Recognition of a Streptomyces colicin immunity domain by a helical minibinder

A surface that mixes aromatic rings with carboxylates poses a double problem: a partner must cover the rings without stripping water from charges it cannot pair. The target here, a colicin immunity domain-containing protein from Streptomyces, presents such a surface to an 81-residue minibinder.

Target sequence: MEPVREHGAKATSALVPYVRLAEHFVAGQIDALQFDSRFWEEFHRSPQRISDADFAVLNELFYVVEDFVPDVDAREPGDVTEPELLAAAKTFLDHCRAG

Starting binder: MRRYTEAERKRLYREAREVIRVSTADLYEELDKVAEDNPEEARDLFFRIAFPRGLLSKFALIAAGELPDGRIEELLEELAQ

Backbone model:
Amino acid sequence: MEPVREHGAKATSALVPYVRLAEHFVAGQIDALQFDSRFWEEFHRSPQRISDADFAVLNELFYVVEDFVPDVDAREPGDVTEPELLAAAKTFLDHCRAG
Amino acid sequence: MRRYTEAERKRLYREAREVIRVSTADLYEELDKVAEDNPEEARDLFFRIAFPRGLLSKFALIAAGELPDGRIEELLEELAQ
Repeated sequence: MEPVREHGAKATSALVPYVRLAEHFVAGQIDALQFDSRFWEEFHRSPQRISDADFAVLNELFYVVEDFVPDVDAREPGDVTEPELLAAAKTFLDHCRAG
Repeated sequence: MRRYTEAERKRLYREAREVIRVSTADLYEELDKVAEDNPEEARDLFFRIAFPRGLLSKFALIAAGELPDGRIEELLEELAQ
């Protein structure tokens, strides 16, 4: 019995660190630079393979984070900004709660 | 521990960004081809991208003054790989 269900859909163990990180970012406890750095560090630090279903949820966030440019002076048109990164984090959390 | 000026820290970030952009260009090119119908390959590509992007993010934190610059030489050695 691997899955635990309380409110229908919950983040799996592979997504939990990203959910916590996104929650801290959305709550304003960390800024976009810290979120960006911890995001990549978490994925690199954890060698566990993410299931296809879990990755599909996380994949959308990956595409946004990889385009985030933290230095405004280096930012080009089309680069992801802090508000866009925040919106993606919120969308990710909504998906984790729904799925 | 060497102290770096704000200008030096920002210059190092921009240099690191360019090195990493060049070194990951083939991975991003492959990622563009993978699309949604091959999530397994996308996952593997993002895993391979994660280390250099994590490295770049540390240069970004240093440039912003949110991470001490005491590890810059170590980070530069990792970048040179």

Every structure is predicted, and every judgment of binding is inferred from those predictions rather than measured. Each round changes binder residues in the baseline, the best design so far.

Round 1. A42L/F46V/A50L alters helix 2, where Ala42 touches target Phe55, Phe46 lies against target Phe43, Phe62, Tyr63 and Glu66, and Ala50 meets target Trp40 and His44. The variant is expected to be a much weaker binder and has no reliable pose. Crowding at the alanines or loss of the ring could be responsible.

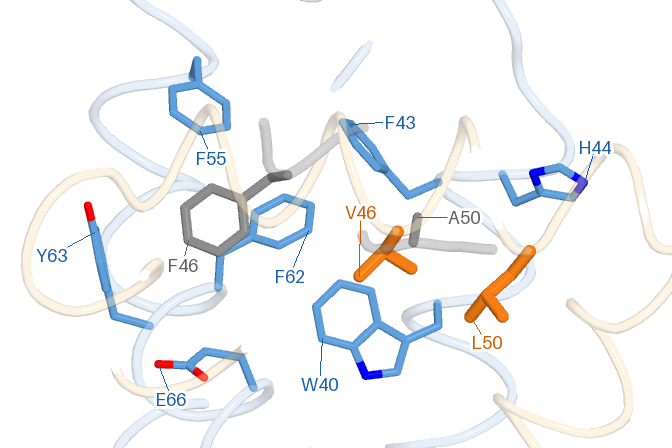
F46V/A50L overlaid on the baseline pose near target Trp40, Phe43 and Phe62, with old side chains gray, new ones orange and target residues blue. Dashes in these pictures mark polar contacts in a single prediction; the text follows the consensus of the predictions, so the two can differ.

Round 2. Y13V/A50M replaces Tyr13, which rests on target Pro70 and Asp71, and Ala50, beside target Trp40 and His44. Much weaker binding is expected, with no dependable placement. Methionine may not fit the alanine's space, although the lost tyrosine could also matter.

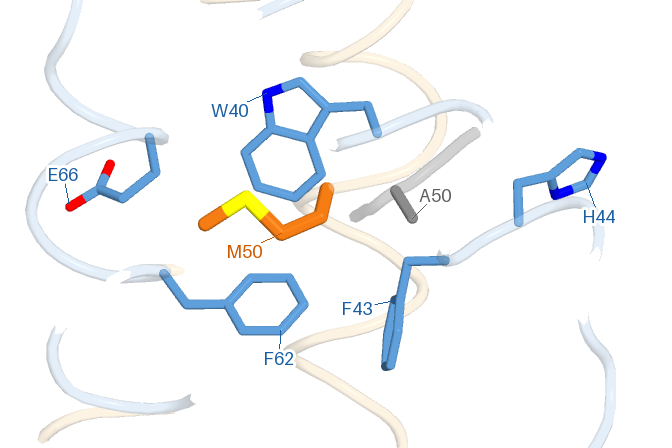
A50M overlaid on the baseline pose near target Trp40, Phe43 and His44.

Round 3. F46Y adds a hydroxyl to the ring contacting target Phe43, Phe62, Tyr63 and Glu66. This design is expected to be a weaker binder. Tyr46 hydrogen-bonds to target Asn59 and Tyr63, but binder Ile49 leaves target Trp40 and binder Ser57 loses its hydrogen bond to target Ser37. Those losses may outweigh the gains.

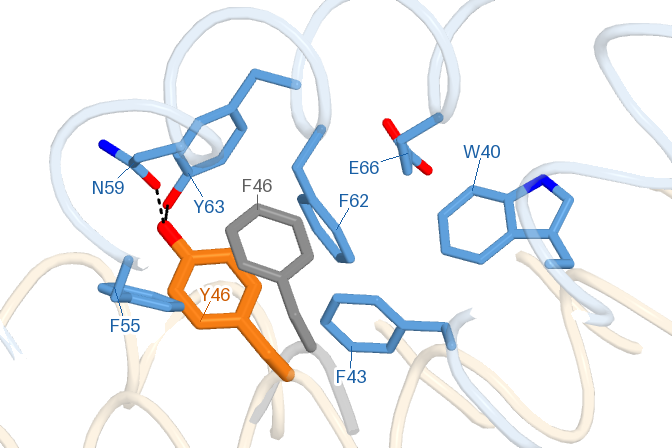
F46Y among target Phe43, Asn59, Phe62 and Tyr63.

Round 4. Y13F/R53N/L61Q changes Tyr13, on target Pro70 and Asp71; Arg53, which lies on target Trp40 and bonds to the backbone of target Val65 and Glu66; and Leu61, on target Leu33 and Gln34. A much weaker binder is expected, and its pose is uncertain. Asparagine probably cannot match arginine's reach, but its effect is not isolated.

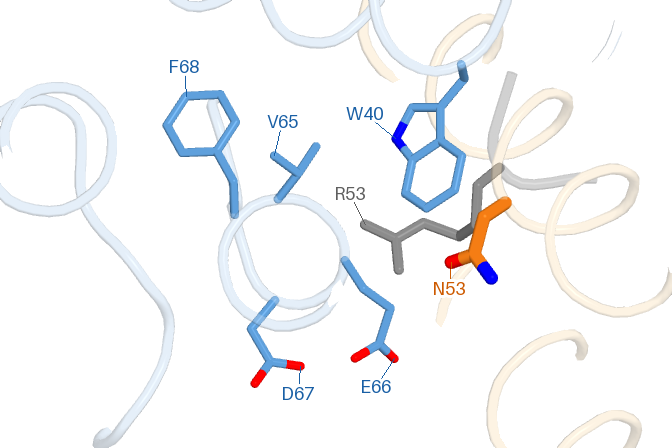
R53N with target Trp40, Val65 and Glu66.

Round 5. K58Y replaces a lysine that forms a salt bridge with target Glu41. The prediction is for much weaker binding. No convincing complex emerges, plausibly because a bulky neutral ring cannot replace the charge pair.

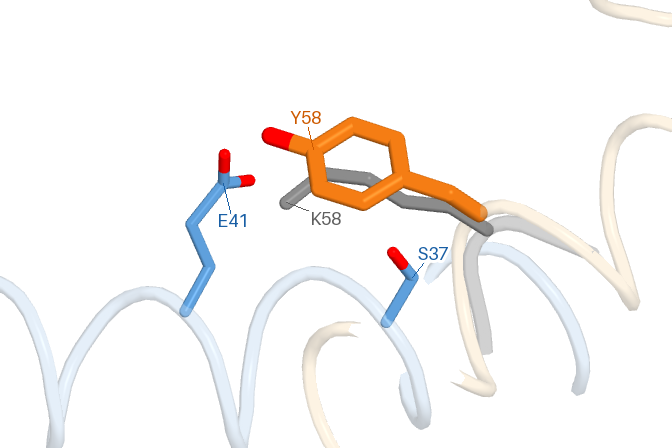
K58Y overlaid on the baseline pose near target Ser37 and Glu41.

Round 6. S57D changes a serine that touches target Asp36 and hydrogen-bonds to target Ser37. The result is expected to bind much more weakly and cannot be placed reliably. Repulsion from target Asp36 is a likely cause.

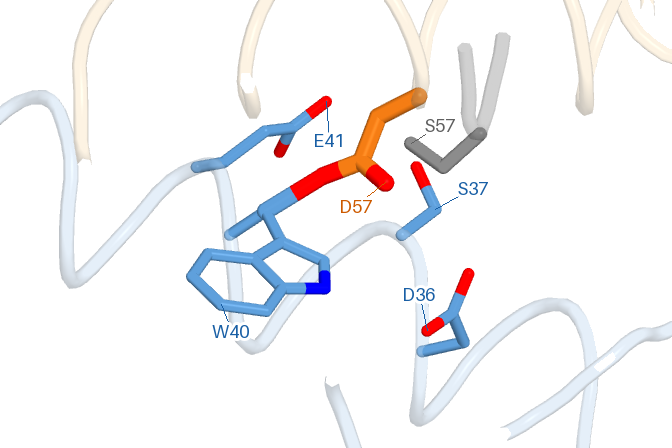
S57D beside target Asp36 and Ser37.

Round 7. A42Y/K58R changes Ala42, against target Phe55, and Lys58, paired with target Glu41. It is expected to give a much weaker binder, without a settled pose. Since arginine keeps the charge, crowding by tyrosine is a reasonable suspicion, though arginine's different shape may contribute.

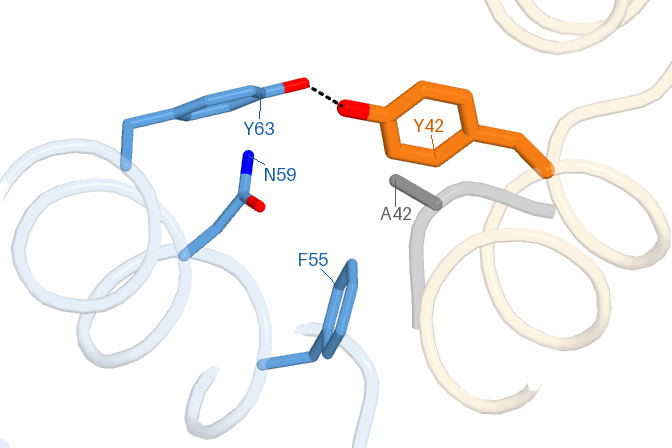
A42Y with target Phe55, Asn59 and Tyr63.

Round 8. T24K/F46Y/F47Q changes Thr24, which has no steady partner, Phe46 in the target's aromatic cluster, and Phe47, on target Phe43. The variant is expected to be a stronger binder and becomes the baseline. Lys24 forms a salt bridge with target Glu66, Tyr46 bonds to target Asn59 and Tyr63, and Gln47 bonds to the backbone of target Phe43 while touching target Pro47. Because F46Y alone is unfavorable, the gain presumably depends on one or both accompanying changes.

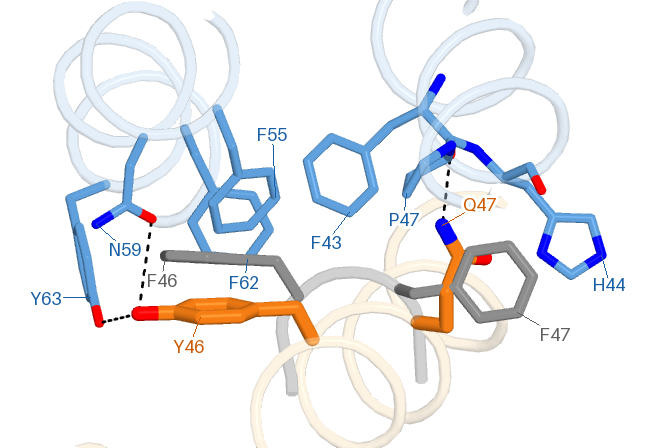
F46Y/F47Q with target Phe43, Pro47, Asn59 and Tyr63.

Round 9. E66V removes the charge of the binder's own Glu66, a loop residue near the similarly charged target Asp31. Binding is expected to be much weaker, and no trustworthy pose results. The contacts do not explain this, since relieving repulsion should help.

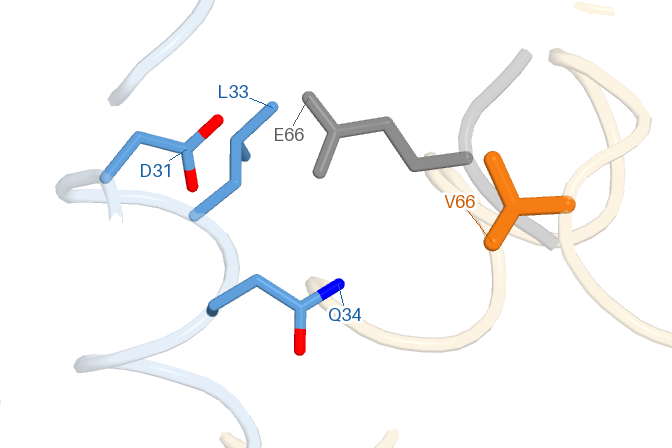
E66V overlaid on the baseline pose near target Asp31, Leu33 and Gln34.

Round 10. R53I replaces an arginine that now pairs with target Asp36, lies on target Trp40 and bonds to the backbone of target Val65, Glu66 and Phe68. A much weaker binder is expected, with its placement unresolved. Isoleucine can supply neither the charge nor the hydrogen bonds, which probably explains the loss.

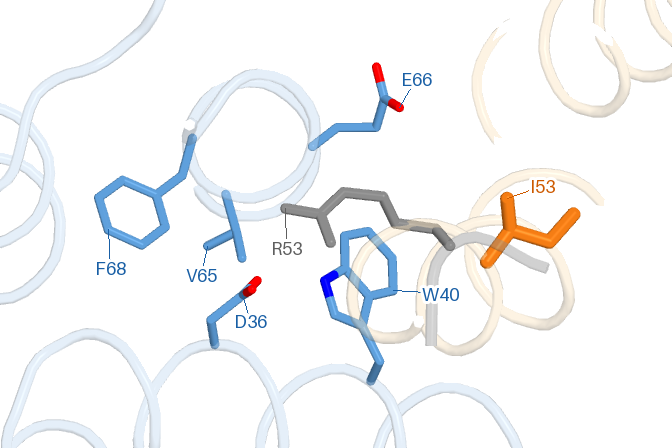
R53I overlaid on the baseline pose near target Asp36, Trp40 and Phe68.

Round 11. S57L puts leucine where serine sits against target Asp36 and Ser37. The design is expected to bind much more weakly and lacks a credible pose. Together with S57D, this suggests a tight polar site with little room for a larger side chain.

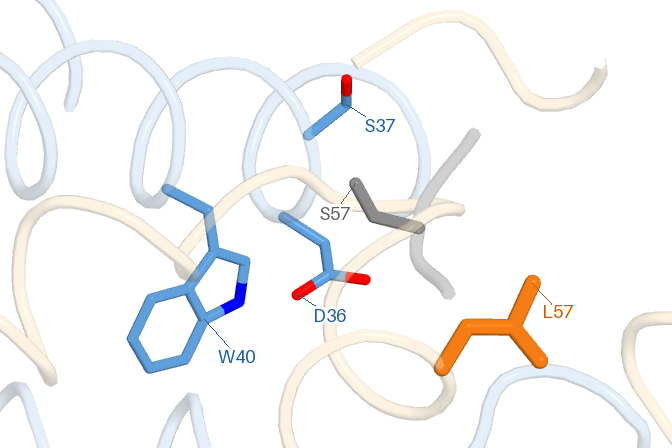
S57L overlaid on the baseline pose near target Asp36, Ser37 and Trp40.

Round 12. R53H exchanges the arginine linking target Asp36, Trp40 and nearby backbone for histidine. The expectation is a much weaker binder. His53 touches target Trp40 and Glu66 but makes neither the salt bridge nor the backbone bonds, so packing alone appears insufficient here.

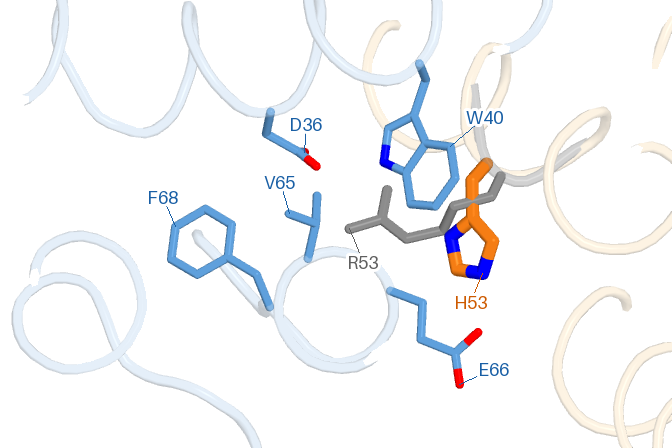
R53H with target Asp36, Trp40 and Glu66.

Round 13. R21K/V22A changes two helix 1 residues, neither in steady contact with the target. This variant is expected to be a stronger binder, and both changes carry forward. Lys21 forms a salt bridge with target Glu76, while Ala22 has no regular partner. The new charge pair may help, but the two effects cannot be separated.

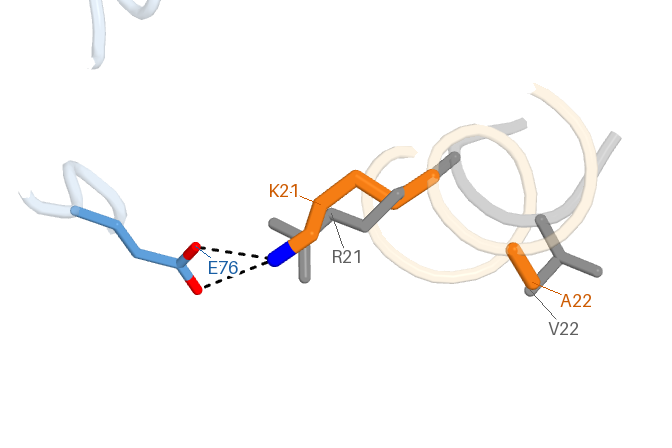
R21K/V22A with target Glu76.

Round 14. I49K replaces an isoleucine that only grazes target Phe62 and Glu66. Much weaker binding is expected, with no well-defined complex. One possibility is that lysine's charge becomes partly buried without adequate compensation.

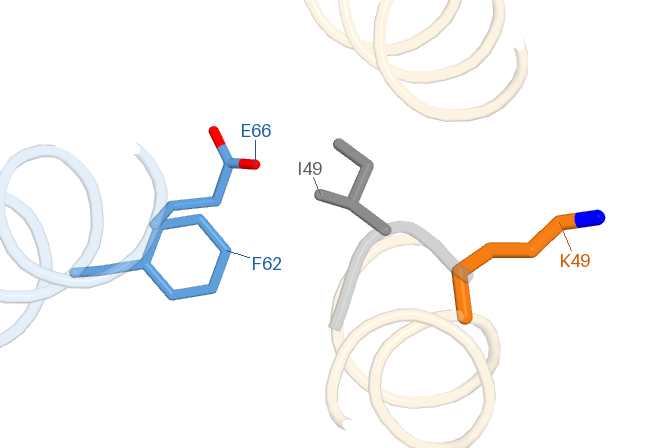
I49K overlaid on the baseline pose near target Phe62 and Glu66.

Round 15. L31V/R43S shortens Leu31, which brushes target Tyr63, and Arg43, which bonds to the backbone of target Gln48. The pair is expected to make a much weaker binder. Val31 has no steady contact, Ser43 just reaches target Arg49, and binder Tyr46 loses its bond to target Asn59. Lost reach at either position may loosen the fit.

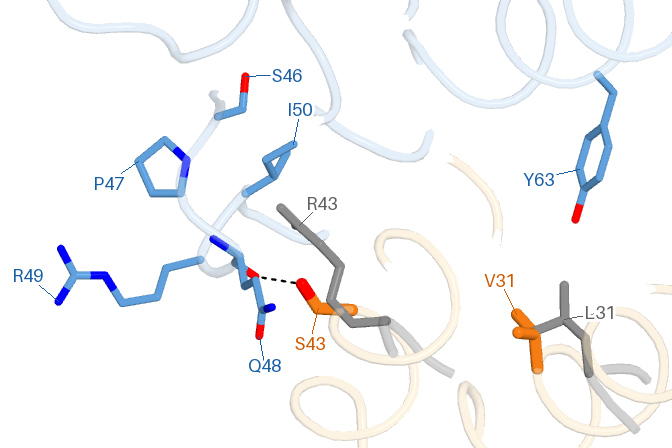
L31V/R43S with target Gln48, Arg49 and Tyr63.

Round 16. Y13R substitutes arginine for the tyrosine resting on target Asp71. Predicted binding is much weaker, and the pose is unreliable. Despite the nearby acid, a positive charge seems a poor substitute for the ring's packing.

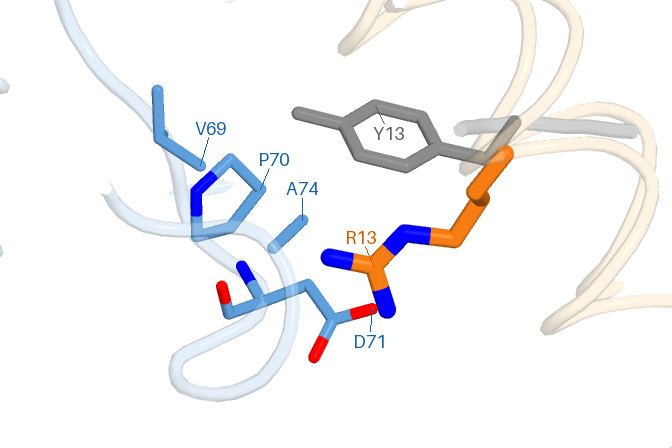
Y13R overlaid on the baseline pose near target Pro70 and Asp71.

Round 17. P52Y replaces a helix 2 proline with no steady target contact. A stronger binder is expected, and it becomes the baseline. Tyr52 also lacks a partner, but binder Arg14 now pairs with target Asp73 and binder Asp44 bonds to target Gln48. Binder Gln47 shifts its backbone bond from target Phe43 to His44, while bonds to target Ala74 and Asn59 disappear. Removing proline may let the helix settle differently.

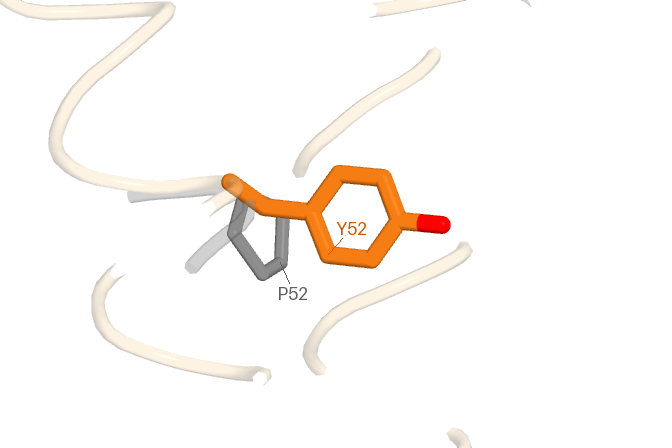
P52Y, with no target residue close enough to be drawn.

Round 18. K24L/Y46L/F51Q changes Lys24, paired with target Glu66; Tyr46, set among target Phe43, Phe55 and Phe62 and bonded to target Tyr63; and Phe51, which skims target His44. The variant is expected to be a much weaker binder. Gln51 touches target His44, but Leu24 loses the salt bridge and Leu46 retains only target Phe43 and Phe62. Either loss could contribute.

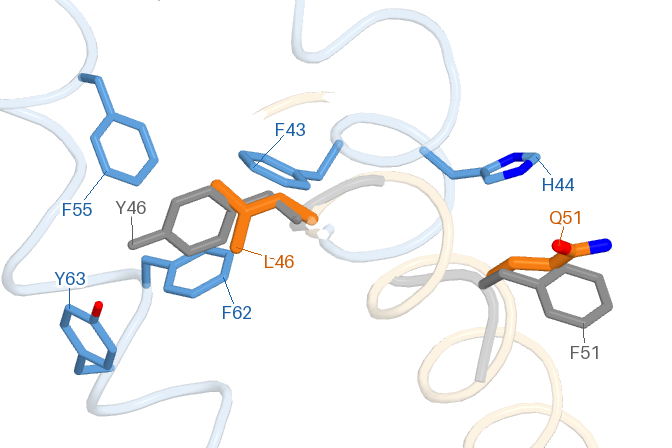
Y46L/F51Q with target Phe43, His44, Phe55 and Phe62.

Round 19. K24T/Q47F/L61Q changes Lys24, paired with target Glu66; Gln47, bonded to target Gln48 and the backbone of target His44; and Leu61, on target Leu33 and Ser37. Much weaker binding is expected. Thr24 has no steady partner, Phe47 keeps its packing without hydrogen bonds, and Gln61 trades packing for a bond to target Ser37. The lost polar links may matter, as may uncovering target Leu33.

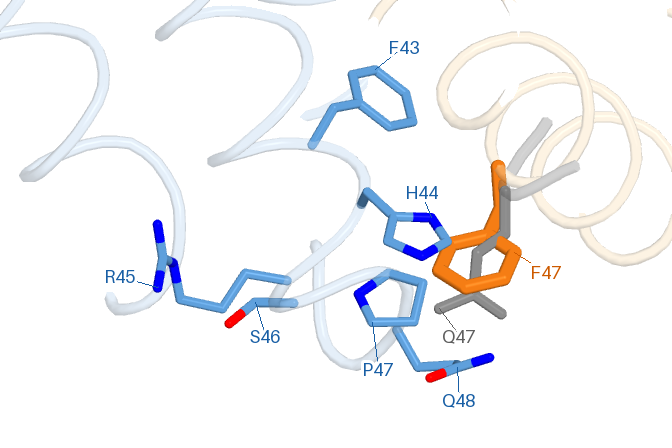
Q47F with target His44, Pro47 and Gln48.

The best design is that of round 17, which carries R21K/V22A/T24K/F46Y/F47Q/P52Y. It is expected to be a much stronger binder than the starting design, and its interface is predicted with confidence.

Final binder: MRRYTEAERKRLYREAREVIKASKADLYEELDKVAEDNPEEARDLYQRIAFYRGLLSKFALIAAGELPDGRIEELLEELAQ

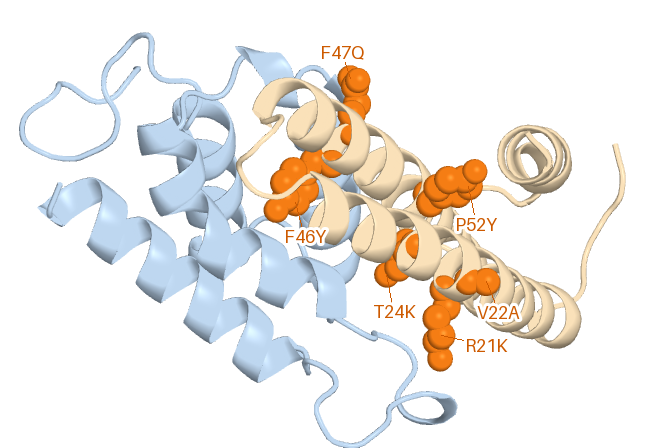
The final complex, with the target pale blue, the binder pale orange and side chains that differ from the start as orange spheres.

The predictions favor a binder whose helix 2 combines close packing with polar links to the target backbone. Arg53 is the clearest case, lying on target Trp40 while reaching target Asp36 and backbone carbonyls. Binder position 46 suits an aromatic ring, with tyrosine favored in the company of Lys24 and Gln47. Small residues appear best at binder positions 42, 50 and 57, and nonpolar ones at 49 and 61, although the evidence for 42, 50 and 61 comes only from combined changes.

Around this center, the favored design rests Tyr13 on target Pro70 and Asp71 and meets acids with bases: binder Arg14, Arg17, Lys24, Arg43 and Lys58 pair with target Asp73, Asp79, Glu66, Asp52 and Glu41, respectively. Tyrosine is preferred to proline at binder position 52, even without direct contact. The predictions argue against enlarging the small residues, shortening Arg53, placing lysine at 49 or aspartate at 57, and assuming that an apparently repulsive residue such as binder Glu66 can be freely replaced.